User: How does a nanobody grip a site where charged arginines sit among nonpolar side chains and an exposed stretch of backbone? My target is a ferrous iron transporter FeoA-like domain-containing protein.

Target: MFITEMKEGQGGTIVSVLGGRMAVKRLADLGLTPGTQFKVLRKIRPYGPIEIEARGSNIVLGRGIALKIQIETK

Starting nanobody: QVQLVESGGGLAQAGGSLRLSCAASGRSISTYDVAWFRQPPGKEREFVAAGESSGVITYYADSVKGRFTISRDNAKNTVYLQMNSLKPEDTAVYYCAAYQEGPGDDGVTKLYWGQGTQVTVSS

Here is the predicted structure of the unmutated complex.
């Protein structure tokens, strides 16, 4: 399941990142790696960026990078 | 960092109109996408409308489509929400939010919020 399929308020855990090494590194520098727990705060617009809360920080992910994040829900 | 202040809220009659302004400072709004949200009494904040930084591409929630129009004036560093054919269900605190159009679809960015403006529509 990809993070873009989640609903606002739903929690999950990152399973893998499917992007290239630049995307993986950028997300890792923000603490977004396999095993990281997060919550979807807001879908900013239809088919657009997604705001999440992870490790006490709020992060807005562009749709393209969000489509590369595989997650599992509880 | 960009700072946002909403204005133009107030009391309106059903069927009336209001125009909300989202004035930006600290940074030019020209490189930001802007979204409007609203929080009705006792409900969660919900999406209303968004406009990409280009000023060309806009998005609307189904409940406001055809009645509300987002626009921008980069010279005044301001984004507007024109609200026509108002209904009591449009009663809410309205917030604008900006996020930088970063490195495209693979970007990571931050969402900047205004303080909100109250809109009350009486029947």
């Amino acid at each position: 399941m990809f993070i873009t399929e989640m609903k606002e308020g739903q929690g999950g855990t990152i399973v893998s990142v499917l992007g290239g090494r630049m995307a993986v590194k950028r997300l890792a520098d923000l603490g977004l790696t396999p095993g990281t727990q997060f919550k979807v705060l807001r879908k900013i617009r239809p088919y657009g960026p997604i705001e999440i809360e992870a490790r006490g920080s709020n992060i807005v992910l562009g749709r393209g990078i969000a489509l590369k994040i595989q997650i599992e829900t509880k | 960092q960009v700072q946002l202040v909403e204005s133009g809220g107030g009391l309106a009659q059903a069927g009336g109109s209001l125009r909300l302004s989202c004035a930006a400072s600290g940074r030019s709004i020209s490189t930001y996408d802007v979204a409007w949200f609203r929080q009705p009494p006792g409900k969660e904040r919900e999406f209303v409308a968004a406009g990409e930084s280009s000023g060309v591409i806009t998005y609307y929630a189904d409940s406001v489509k055809g009645r509300f129009t987002i626009s921008r004036d980069n010279a005044k560093n301001t984004v507007y929400l024109q609200m026509n054919s108002l209904k009591p269900e449009d009663t809410a605190v309205y917030y604008c939010a900006a996020y930088q159009e970063g490195p495209g679809d693979d970007g990571v960015t931050k969402l900047y919020w205004g303080q909100g403006t109250q809109v009350t529509v009486s029947s």

Expert: It has to cover nonpolar surface while giving polar groups new partners as they lose water. With each chain numbered sequentially, the binder's CDR3 hydrogen-bonds to the backbone of target Val60, Gly62, Gly64 and Ile65. CDR2 meets target Arg45, and the framework covers target Arg42 and Ile44. All structures and binding outcomes here are computer predictions, not measurements.

User: What happens with tyrosine 59 to lysine, tyrosine 99 to tryptophan and glycine 107 to methionine?

Expert: This mutant is predicted to bind more weakly than the parent, meaning the best design so far. The parent's Tyr59, in CDR2, hydrogen-bonds to target Arg45, and its Tyr99, in CDR3, lies against target Ile44 and Pro49. Lysine might repel the arginine, but the mutant has no reliable structure to check.

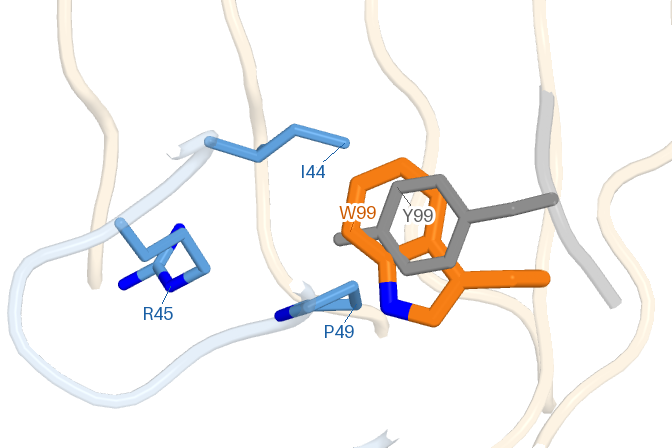
Tyrosine 99 to tryptophan, with the old side chain gray, the new one orange, and target Ile44, Arg45 and Pro49 blue. Only one of the repeated predictions is pictured each time, with dashes for its possible hydrogen bonds; some don't hold up in repeat predictions, and the text doesn't count them.

User: And aspartate 105 to glutamate with leucine 111 to alanine?

Expert: The pair is predicted to bind more weakly. In the parent's CDR3, Asp105 bonds through its backbone to target Gly64 and Ile65, while Leu111 touches target Ile44. Alanine may be too short to reach, though the new contacts are uncertain.

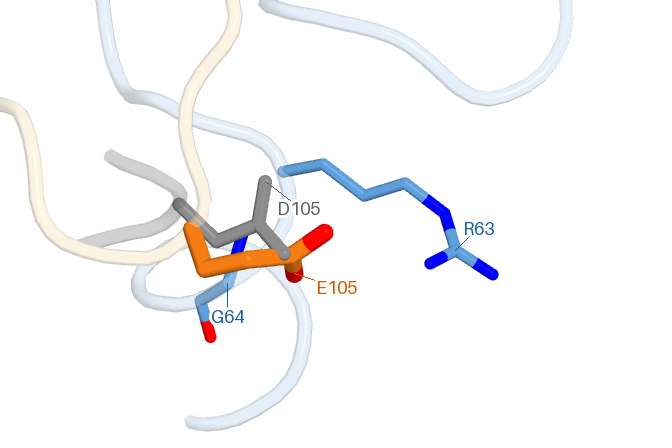
Aspartate 105 to glutamate, beside target Arg63 and Gly64.

User: What about alanine 50 to glutamine, tyrosine 59 to leucine and tyrosine 99 to tryptophan?

Expert: Weaker binding is predicted. Binder Ala50 and Tyr59 both rest against target Arg45, and leucine lacks tyrosine's hydrogen-bonding hydroxyl. The mutant cannot be placed reliably, and none of its mutations can be singled out.

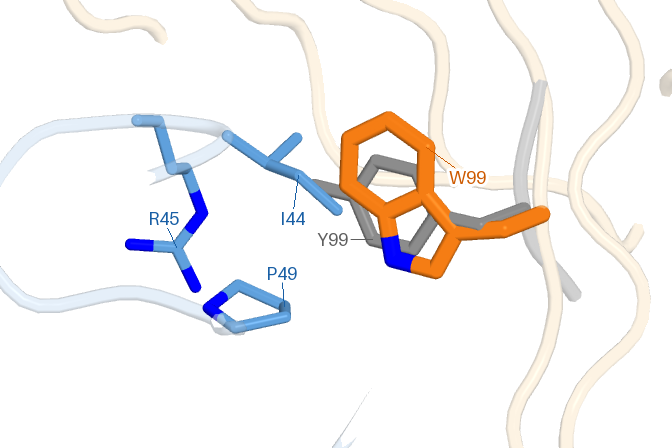
Tyrosine 99 to tryptophan, overlaid on the parent's pose near target Ile44, Arg45 and Pro49.

User: What does threonine 109 to serine do alone?

Expert: Predicted binding is about the same, so the parent stays. This CDR3 residue keeps its backbone hydrogen bond with target Val60 but stops packing against it, suggesting that threonine's methyl group contributes little.

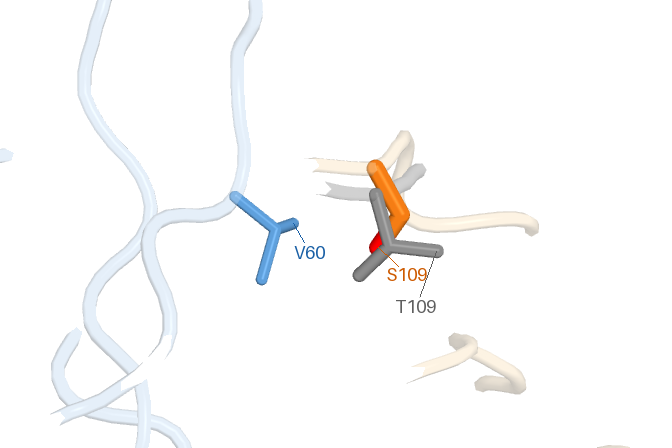
Threonine 109 to serine, next to target Val60.

User: How about tyrosine 59 to asparagine, tyrosine 99 to phenylalanine and lysine 110 to leucine?

Expert: This combination is predicted to bind more weakly. Binder Lys110 only grazes target Val60, whereas Tyr59 holds target Arg45, which the shorter asparagine may miss. That is conjecture, since the mutant's placement is unclear.

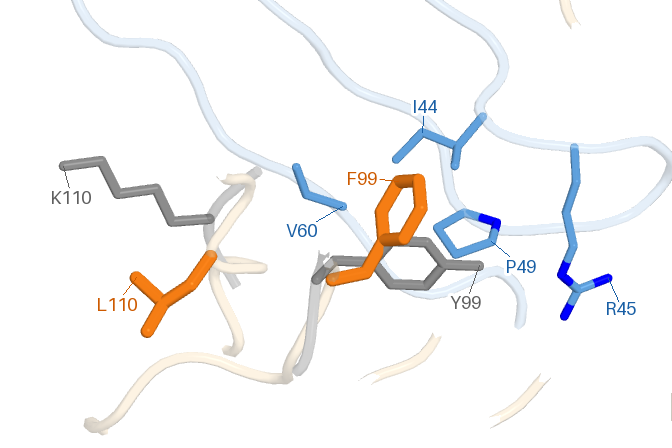
Tyrosine 99 to phenylalanine and lysine 110 to leucine, overlaid on the parent's pose by target Ile44, Pro49 and Val60.

User: Alanine 35 to methionine, proline 103 to tyrosine and aspartate 106 to asparagine?

Expert: The prediction is weaker binding. The parent's Ala35, in CDR1, brushes target Ile44, while its Asp106 has a backbone hydrogen bond with target Arg26, with Pro103 nearby. Added bulk or lost charge could matter, but no dependable structure distinguishes them.

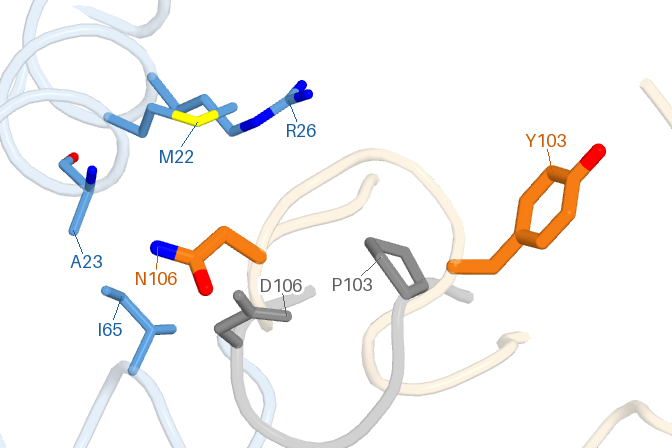
Aspartate 106 to asparagine and proline 103 to tyrosine, near target Met22, Ala23, Arg26 and Ile65.

User: What follows from glutamate 52 to isoleucine, tyrosine 99 to lysine and aspartate 106 to phenylalanine?

Expert: The mutant is predicted to bind far more weakly. Its arrangement is unresolved, but isoleucine cannot replace the salt bridge from CDR2's Glu52 to target Arg45, and lysine would bring charge to nonpolar target Ile44 and Pro49.

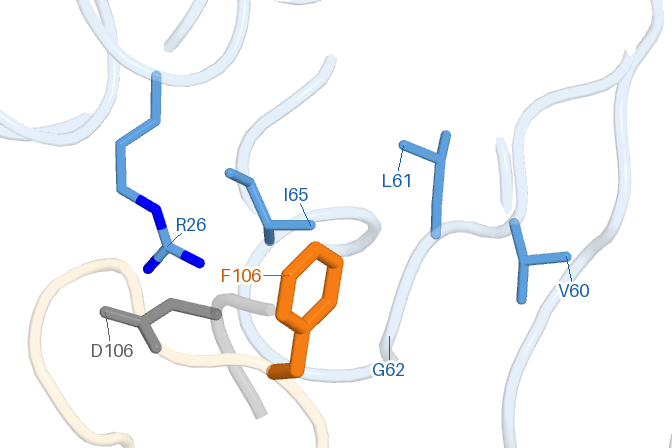
Aspartate 106 to phenylalanine, with target Arg26, Leu61 and Ile65.

User: And glycine 107 to tyrosine by itself?

Expert: It is predicted to bind more tightly and becomes the parent. This CDR3 position keeps its backbone hydrogen bond with target Gly62 and now also presses against target Pro49 and Gly62. A flat ring plausibly suits the shallow surface over a glycine.

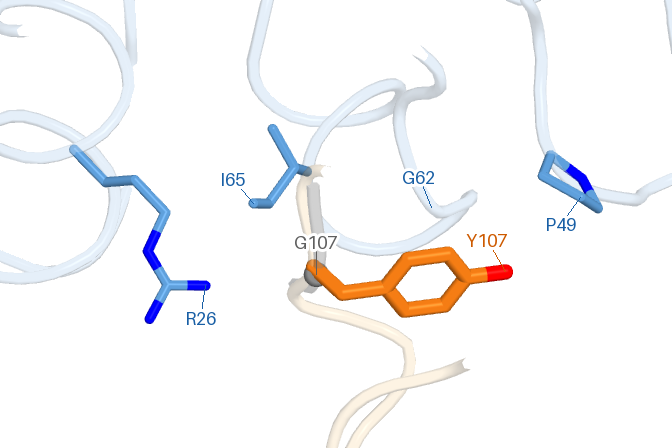
Glycine 107 to tyrosine, among target Arg26, Pro49, Gly62 and Ile65.

User: What about alanine 35 to leucine with aspartate 105 to asparagine?

Expert: Much weaker binding is predicted, with no trustworthy structure. Leucine could crowd target Ile44, which binder Ala35 just reaches. The parent's Asp105 bonds through backbone atoms that asparagine shares, so its contacts do not explain the drop.

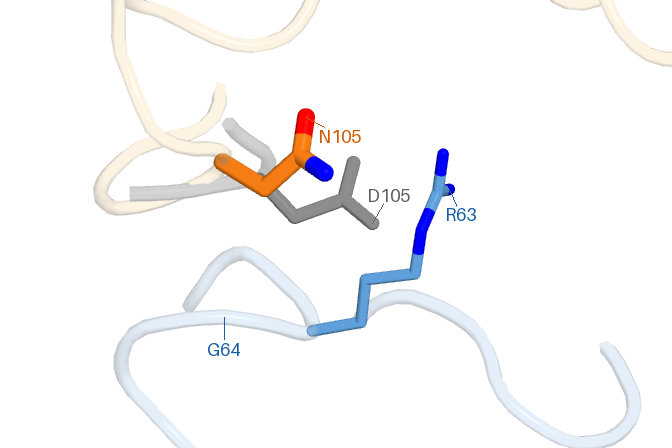
Aspartate 105 to asparagine, beside target Arg63 and Gly64.

User: Tyrosine 99 to glycine, glutamate 101 to aspartate and tyrosine 107 to isoleucine?

Expert: This mutant is predicted to bind far more weakly. Both binder rings that cover target Pro49 disappear, and the acid near target Arg45 shortens. Lost packing is a plausible cause, although the new contacts are unknown.

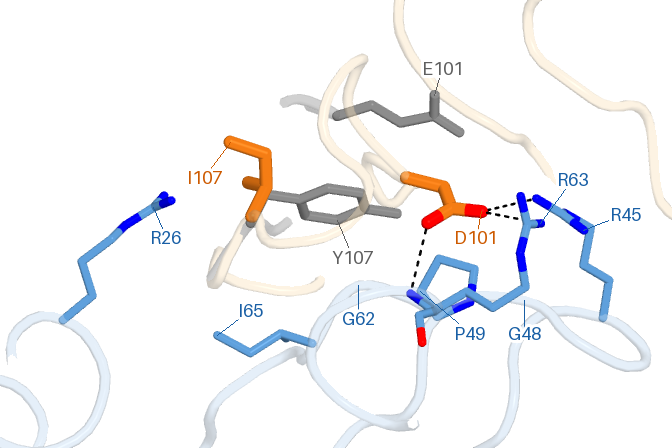
Tyrosine 107 to isoleucine and glutamate 101 to aspartate, near target Arg45, Pro49 and Gly62.

User: How do aspartate 105 to glycine, valine 108 to isoleucine and threonine 109 to serine fare?

Expert: The mutant is predicted to bind more tightly, and all three carry forward. Binder Val108 touches target Leu30 and Leu61; the larger Ile108 also reaches Leu27 and Ile65. Binder Gly105 and Ser109 keep their backbone bonds, and Glu101 gains contact with target Pro49, though binder Ala50 and Tyr107 lose their packing. Better filling of the nonpolar pocket may explain the gain, but Ile108 is not tested alone.

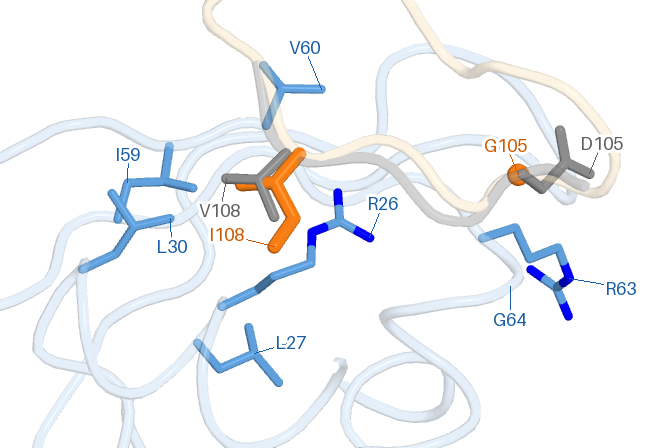
Valine 108 to isoleucine and aspartate 105 to glycine, with target Leu27, Leu30 and Gly64.

User: And aspartate 33 to glutamate with valine 56 to isoleucine?

Expert: Predicted binding is essentially unchanged, and the parent stays. Neither original residue has a lasting target contact, nor does Ile56. The longer Glu33, in CDR1, forms a salt bridge with target Arg45, but binder Glu101 loses its own, so one acid may simply replace another.

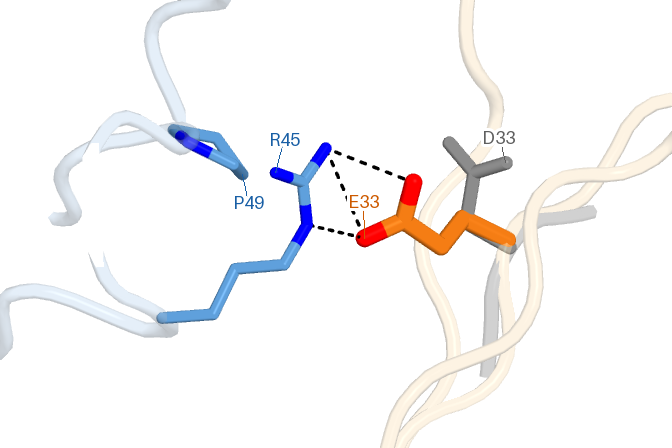
Aspartate 33 to glutamate, near target Arg45 and Pro49.

User: What if aspartate 33 to glutamate comes with tyrosine 99 to leucine and glutamine 100 to glutamate?

Expert: That mutant is predicted to bind more tightly and becomes the parent. Leu99 keeps target Pro49 and trades Ile44 for Val60, while binder Glu100 makes no steady contact. Binder Glu33 bridges to target Arg45, and binder Asp106 to target Arg26. Both bridges also appear in the preceding neutral mutant, which points toward position 99 or 100 without separating them.

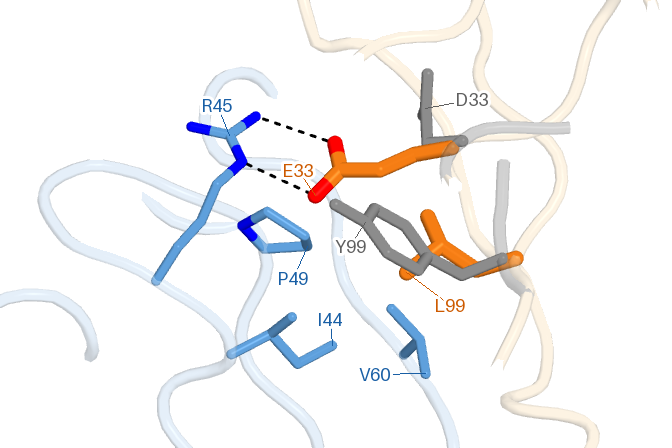
Tyrosine 99 to leucine and aspartate 33 to glutamate, with target Ile44, Arg45, Pro49 and Val60.

User: Isoleucine 108 to tyrosine with leucine 111 to methionine?

Expert: The pair is predicted to bind much more weakly. The parent's Ile108 nestles among target Leu27, Leu30, Leu61 and Ile65, and its Leu111 touches target Ile44 and Glu51. Tyrosine may be too large and polar for that pocket, though no reliable structure confirms it.

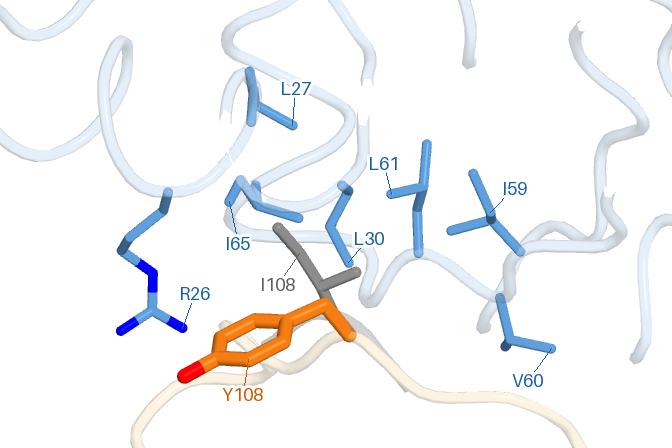
Isoleucine 108 to tyrosine, among target Leu27, Leu30, Leu61 and Ile65.

User: What about leucine 99 to phenylalanine, lysine 110 to tyrosine and leucine 111 to isoleucine?

Expert: Weaker binding is predicted. Phe99 adds contact with target Ile44, Tyr110 only skims the surface, and Ile111 leaves target Ile44 for Asn58 and Val60. Binder Glu33 stops packing against target Arg45. These mixed changes offer no clear explanation.

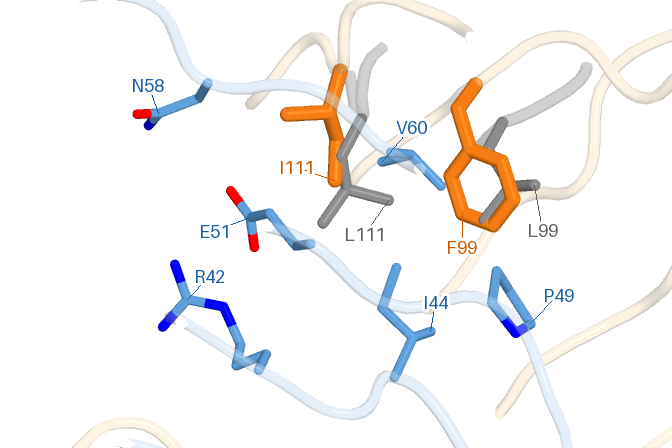
Leucine 111 to isoleucine and leucine 99 to phenylalanine, near target Ile44, Pro49, Glu51 and Val60.

User: And tyrosine 107 to leucine alone?

Expert: It is predicted to bind far more weakly. The backbone bond with target Gly62 survives, but the packing there goes. Binder Leu99 also loses target Val60, and binder Asp106 switches its salt bridge from target Arg26 to Lys68. The ring may help position the surrounding loop.

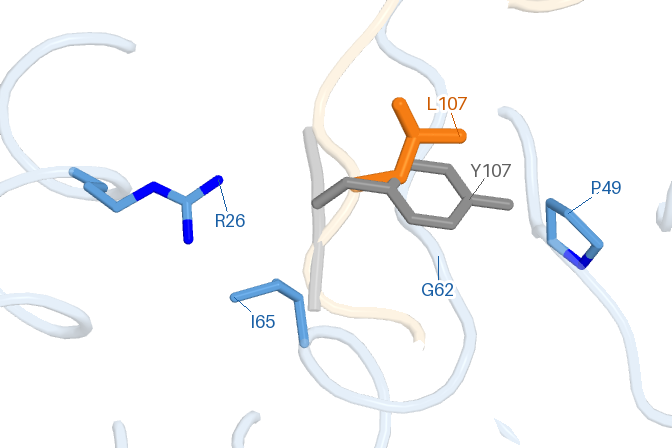
Tyrosine 107 to leucine, with target Arg26, Pro49, Gly62 and Ile65.

User: Glutamate 52 to leucine, tyrosine 107 to valine and leucine 111 to glutamate?

Expert: Far weaker binding is predicted, and the mutant's placement is uncertain. It gives up Glu52's salt bridge to target Arg45, removes the ring over target Gly62 and would put an acid beside target Glu51. Any of these could contribute.

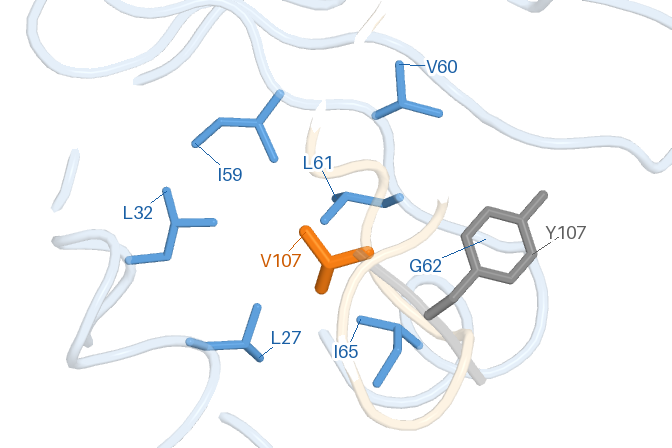
Tyrosine 107 to valine, overlaid on the parent's pose near target Val60, Leu61, Gly62 and Ile65.

User: What about serine 109 to threonine with leucine 111 to arginine?

Expert: This mutant is predicted to bind more tightly, and both mutations are kept. Where Leu111 merely touches target Ile44 and Glu51, Arg111 forms a salt bridge with Glu51, despite lying near target Arg42. Binder Thr109 again packs against target Val60. At target Arg45, binder Glu101 regains its salt bridge while Tyr59 loses its hydrogen bond. Since the earlier swap at 109 is neutral, arginine seems the likelier contributor, though it is not isolated.

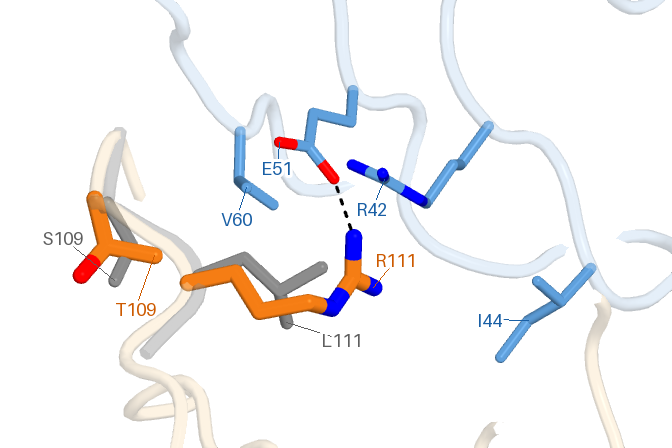
Leucine 111 to arginine and serine 109 to threonine, with target Arg42, Ile44, Glu51 and Val60.

User: Which design comes out best overall?

Expert: That last mutant, which is predicted to bind far more tightly than the start and has a confidently modelled interface. It differs by Glu33, Leu99, Glu100, Gly105, Tyr107, Ile108 and Arg111.

Final nanobody: QVQLVESGGGLAQAGGSLRLSCAASGRSISTYEVAWFRQPPGKEREFVAAGESSGVITYYADSVKGRFTISRDNAKNTVYLQMNSLKPEDTAVYYCAALEEGPGGDYITKRYWGQGTQVTVSS

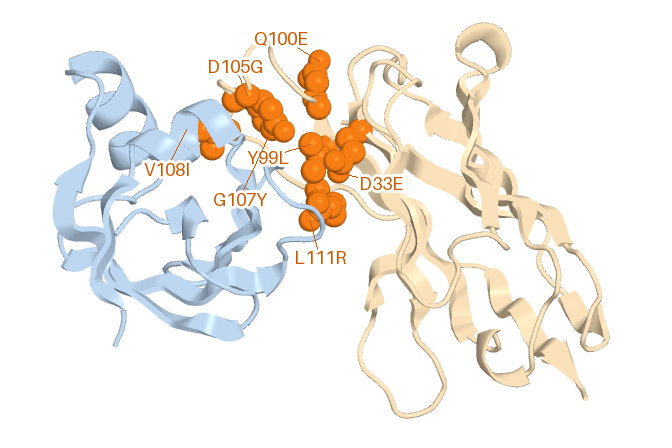
The final complex, with the target pale blue, the binder pale orange and the changed side chains as orange spheres.

User: So what does this target want from a binder?

Expert: The predictions favor a CDR3 whose backbone at 105, 107 and 109 pairs with the target between Val60 and Ile65. They favor tyrosine at binder position 107, the best-isolated preference, and, on evidence from combined mutations, aliphatic side chains at 99 and 108. Framework Phe37, Phe47 and Trp113 cover the patch at target Arg42 and Ile44.

Around that core, they favor complementary charges: binder acids at 33, 52 and 101, alongside Tyr59, for target Arg45; aspartate at 106 for target Arg26; and arginine at 111 for target Glu51. They disfavor an aliphatic replacement for binder Tyr107. More tentatively, they argue against bulk at 35, an aromatic ring at 108, and giving up Glu52, Tyr59 or Asp106.